Our target was a bacterial Roadblock/LAMTOR2 domain-containing protein, or possibly one domain of it. Its site combined a beta strand available for backbone pairing, an adjoining loop, and a partly hydrophobic helical face.

The target sequence was: MKDILNDLNDIPGVRGSLVVDLDGLVIASNLMSGLEERTISAMVANISSEIVRAMPRQDGLSGVQLQAAEGTVIFLNAPECLLAVIAEPGANIGLISIKMKASLERLLKVL

We began with this 80-residue minibinder: SLTVLERLRIKYGGMITKVTAELKKLPEPIIVTIDMKDVLDLFEKELEEKGADKPDEEQEAMGMSVFAKNIANKVKEASQ

Modelled complex:
Amino acid sequence: MKDILNDLNDIPGVRGSLVVDLDGLVIASNLMSGLEERTISAMVANISSEIVRAMPRQDGLSGVQLQAAEGTVIFLNAPECLLAVIAEPGANIGLISIKMKASLERLLKVL
Amino acid sequence: SLTVLERLRIKYGGMITKVTAELKKLPEPIIVTIDMKDVLDLFEKELEEKGADKPDEEQEAMGMSVFAKNIANKVKEASQ
């Protein structure tokens, strides 16, 4: 699991990555200092949960981007967890998202 | 000088400017984008209405939930 997060952190502009369960508990993380692990994990879990709850059952959530002045939090939904990345302003979000989808497939194979 | 509710409005209202969600709708996925300005007014009003009488701990726990629910409602609205 840490190898997957380390690969994500090697992408230019990525400041950190984490795997969070659906209740907001951190399963694994690799964050640069100064990032608030508890706030990030709670926020992505709560936003994911509320979107899923609000949508009709036949609809689902693939992922979310939370854009801020200081950067972007990107997370992808899996059946039992969330994969999240924190990126600097100006980072290539498209490239990061492609890499995250590949990393999520790797992550699901070890679960 | 600042109340817990005012600090929560600054914390959550100042962090995020835009939310983009990819939804698994049929026949094909859709992407919706929410400007957080549209969420912040509702978030602030709801915090004032529901949180003013509560202990600080409860106000803090409520802030994340209210924030997430307002985002989710706007995503649902935009997806229809």

Every structure and every effect on binding here was computed by a predictive model, and none was measured.

The binder's first strand and the loop after it paired with the target backbone between G60 and Q67, while its third helix lay along target residues A42 to M55. Mutations were always made in the binder, on the best design so far, which I'll call the parent sequence.

The first variant, L23F with K69R, ranked higher and became the parent sequence. On the first strand, L23 had touched only target M55, whereas F23 also reached I51, Q58 and L61. Helix residue 69 kept its contact with target E50. The ring plausibly filled the space between target helix and loop better, although neither mutation was tested alone.

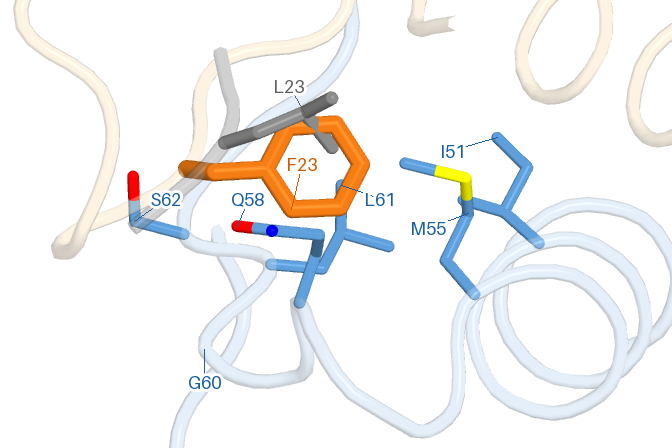
L23F is shown with the old side chain gray, the new one orange, and target residues including I51, M55 and L61 blue. In every panel, a dashed line is a polar contact in that particular model; a bond that most other predictions lack is treated as absent in the text.

With Y12F and R69E, predicted binding was greatly reduced. Residue 12, in the first helix, now only grazed target M43, and residue 69 left target E50 for a marginal contact with A54. Repulsion between glutamates may have contributed, as may the missing hydroxyl.

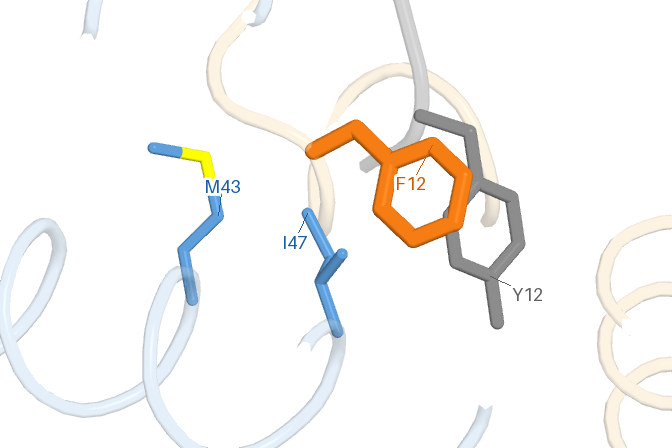
Y12F appears beside target M43 and I47.

E57S, in the third helix, was predicted to be strongly deleterious. Neither side chain held a steady target contact, yet binder M64 traded target A42 and M43 for E50. The contacts did not reveal why.

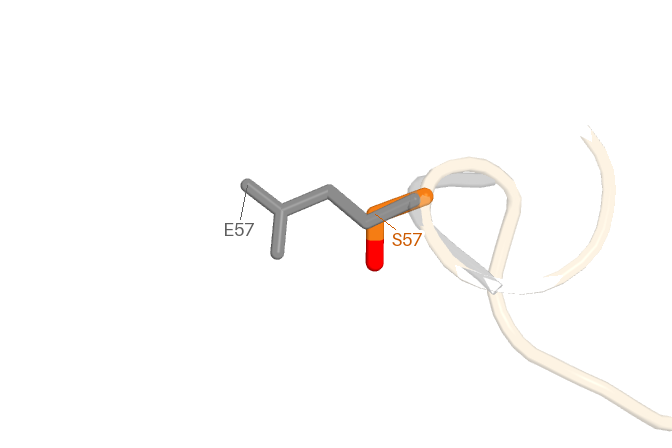
E57S is shown without nearby target residues.

Next came E57Q with K76M, which ranked far lower. Residue 57 remained out of contact, but the third helix lost the contacts between K76 and target A54 and M55, and the binder shifted. Since changing E57 alone had been costly, I would not blame K76M for everything.

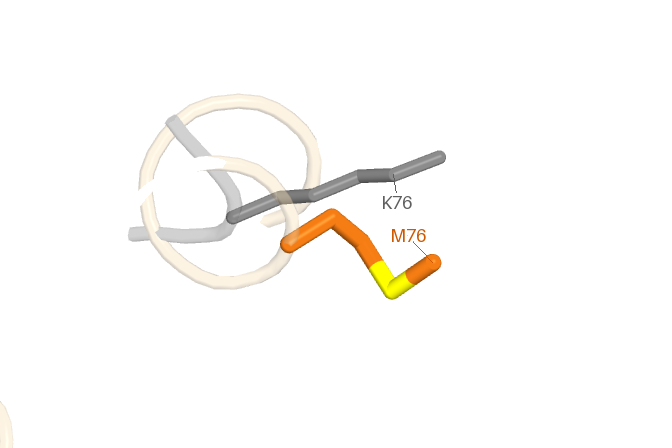
K76M is shown, with no target residue close enough to draw.

For F23H with M64F, the modelled interface deteriorated sharply. H23 hydrogen-bonded to the backbone of target R57 but gave up I51. In the third helix, F64 kept target A42 while losing M43 and N46. A more polar ring and a less flexible side chain may both have fitted these surfaces poorly.

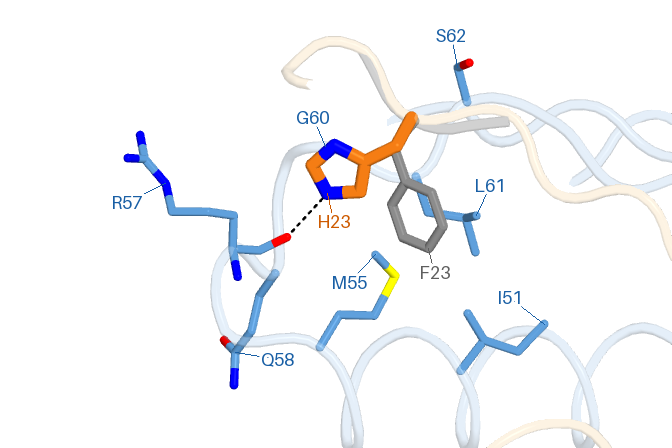
F23H sits among target I51, M55, R57 and L61.

The G14L and I16F variant underperformed badly in silico. Loop residue 14 lost its faint contacts with target A69 and E70. On the strand, I16 had only brushed target Q67 and A68, while F16 engaged both, plus M43 and L66. The binder moved, suggesting that the added bulk was accommodated at a cost elsewhere.

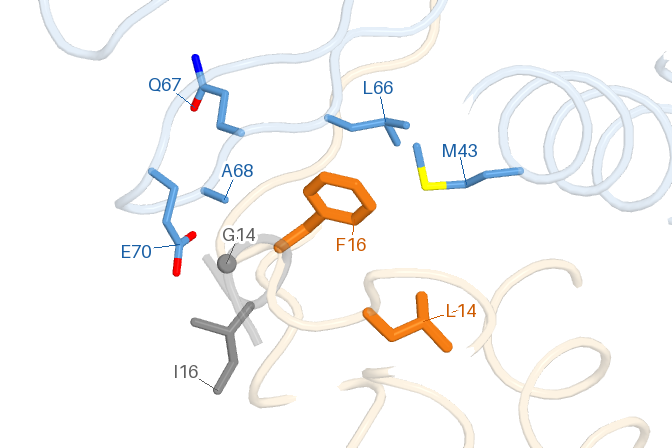
G14L and I16F appear with target M43, L66, Q67, A68 and E70.

Combining T20N with A68F reduced predicted binding severely. T20 had paired with the backbone of target Q65, and binder A68 had nestled against target N46, I47 and E50. The variant could not be placed reliably, so crowding between the helices by the new ring is only a guess.

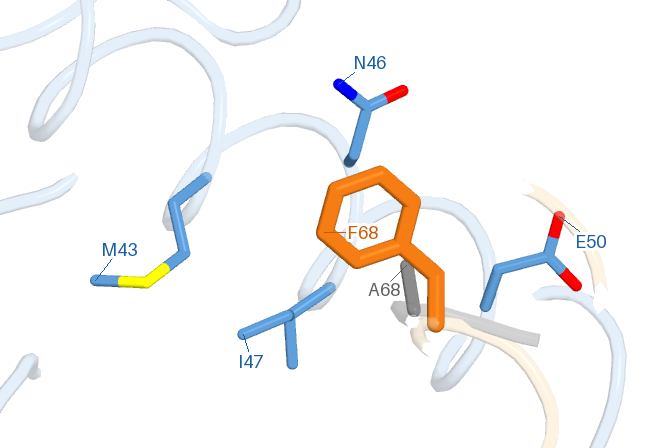
A68F is drawn with target M43, N46, I47 and E50.

G14R with A21L ranked much lower. Both positions had hardly met the target before. Now R14 formed a salt bridge with target E70, and strand residue L21 contacted target I51 and L61. However, the binder shifted and F23 lost target I51, so the new contacts may have displaced more useful ones.

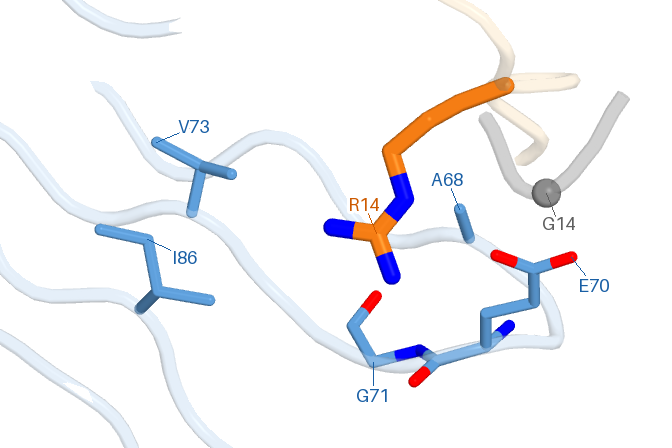
G14R is shown near target A68, E70 and G71.

T33I, on the second strand, outperformed the parent sequence in silico and was carried forward. Neither residue made steady contact with the target, and binder Y12 and K18 actually lost packing against target M43 and Q67, respectively. Isoleucine might have supported the binder's own fold, but the interface contacts did not explain the gain.

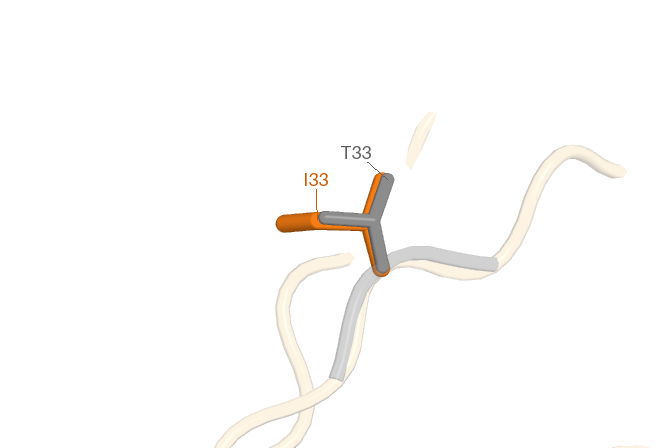
T33I is shown with no target residue in range.

The pair T20S and V75F was predicted to be highly deleterious. S20 preserved the backbone bond to target Q65. In the third helix, residue 75 switched from target M55 to I51, and binder S79 also lost M55. The larger ring may have disturbed this end of the helix, though serine also favors strands less than threonine does.

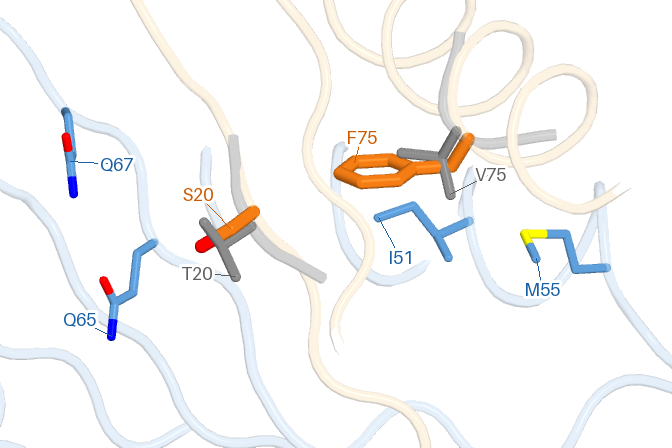
T20S and V75F appear with target I51, M55, Q65 and Q67.

With A68L and A72I, the modelled interface deteriorated markedly. Binder residue 68 moved from target N46, I47 and E50 to E50, I51 and A54, while residue 72 left E50 and I51 for A54. The alanines had probably allowed a close approach, and their larger replacements seemed to push the binder along the target helix.

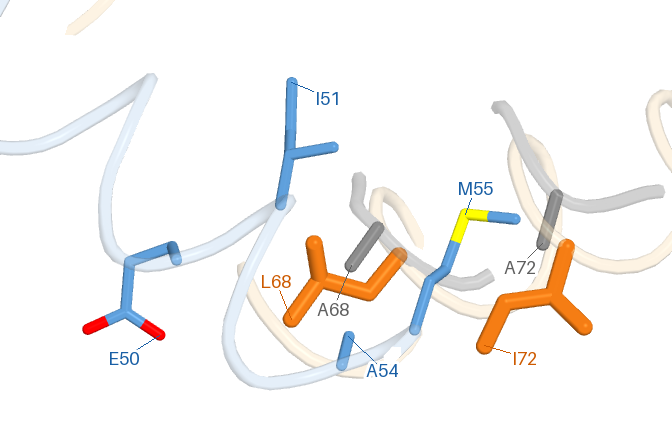
A68L and A72I face target E50, I51, A54 and M55.

T17I with G63A improved predicted binding, and both joined the parent sequence. Strand residue 17 touched target L66 before and after, while helix residue 63 stayed off the interface. Isoleucine may have suited that leucine better, and alanine generally stabilizes helices relative to glycine, but their contributions could not be separated.

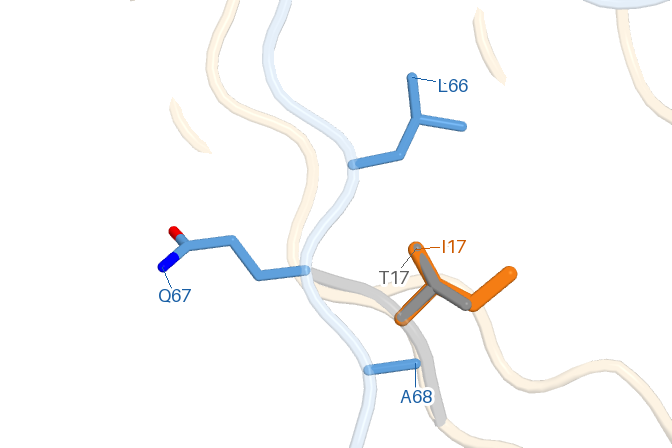
T17I lies beside target L66, Q67 and A68.

The T20Y and I71W variant ranked lower. Y20 kept its backbone bond and added packing against target Q65 and Q67. In the third helix, residue 71 retained target I47 but exchanged I51 for L66, while binder F67 lost target M43 and L66. Tryptophan may have crowded its neighbor out.

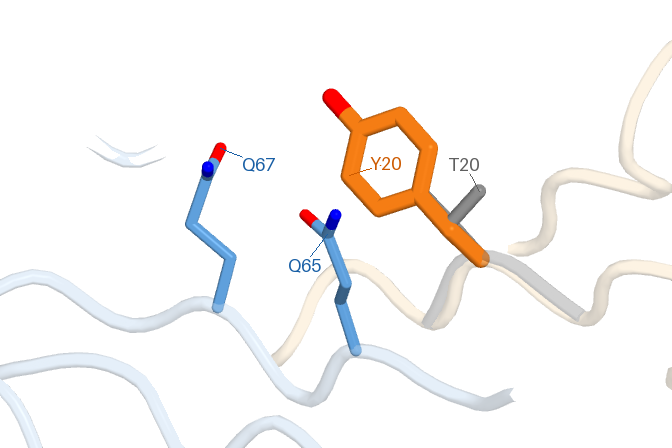
T20Y is drawn with target Q65 and Q67.

S79G was predicted to be neutral and was not kept. It removed a contact between the end of the third helix and target M55, which apparently contributed little.

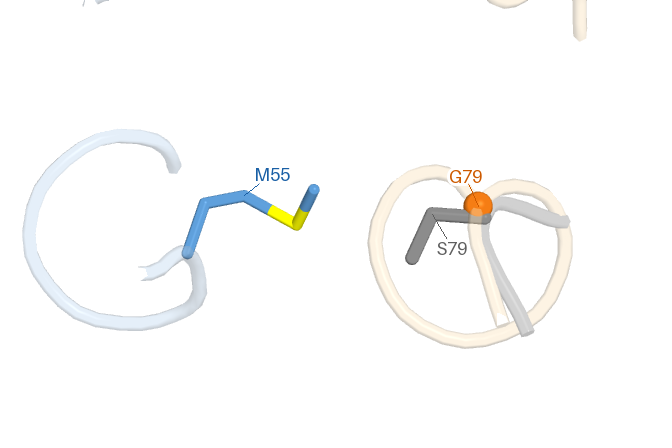
S79G appears next to target M55.

After V19S, predicted binding was drastically reduced. This strand valine had rested against target L66, and with serine no dependable arrangement of the complex emerged. The likely cause was the loss of a hydrophobic, strand-favoring side chain in the middle of the paired segment.

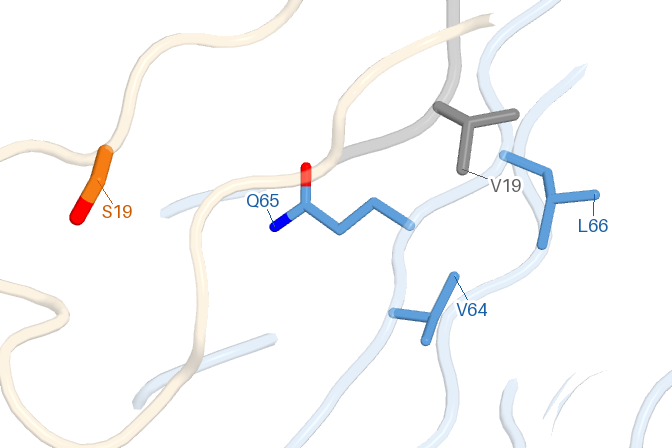
V19S is overlaid on the parent's pose beside target V64, Q65 and L66.

T20I with K24P left predicted binding essentially unchanged, so the parent sequence stayed. I20 kept the backbone bond to target Q65 and added packing there. Loop residue 24 now touched target G60 and L61 instead of G60 and S62, and lost its backbone bond to G60, consistent with proline's missing amide hydrogen. The effects may have been small or may have cancelled.

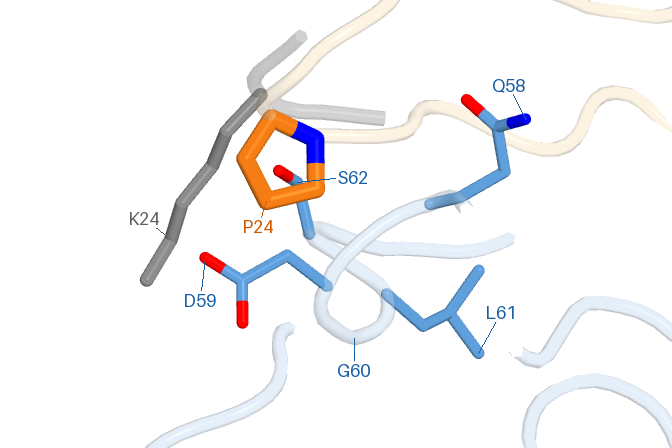
K24P is shown along target residues Q58 to S62.

The best design overall therefore carried T17I, L23F, T33I, G63A and K69R. It ranked far higher than the starting binder, with a confidently predicted interface.

Its sequence was: SLTVLERLRIKYGGMIIKVTAEFKKLPEPIIVIIDMKDVLDLFEKELEEKGADKPDEEQEAMAMSVFARNIANKVKEASQ

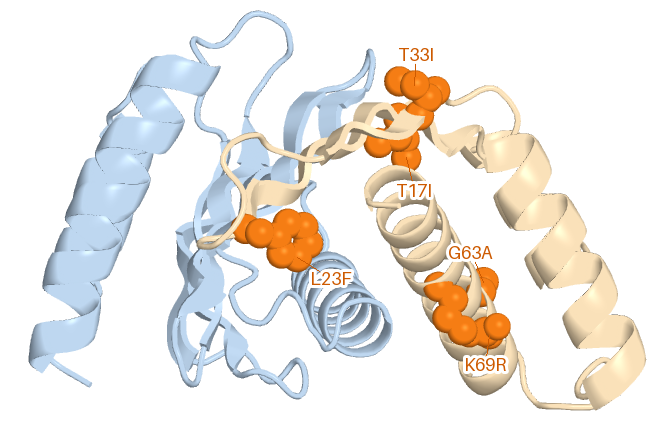
The final complex shows the target in pale blue, the binder in pale orange, and mutated side chains as orange spheres.

So what did this target want? The predictions favored a strand and loop whose backbone paired with the target through binder residues 18, 20, 22 and 24, with hydrophobic I17 and V19 against target L66, F23 against target I51, M55 and L61, and acidic E22 near target K101. On the binder's helix, they favored flexible M64, nonpolar F67 and I71, small alanines at 68 and 72, a positive residue at 69 facing target E50, and K76 beside target A54 and M55. Away from the interface, they preferred binder E57 and I33.

They disfavored serine at binder position 19, and variants with histidine at 23, a negative charge at 69, or extra bulk at 14, 16, 21, 68, 71, 72 or 75. Most of those warnings came from paired mutations, so individual blame remained uncertain, but together they suggested that new contacts rarely paid for disturbing the existing fit.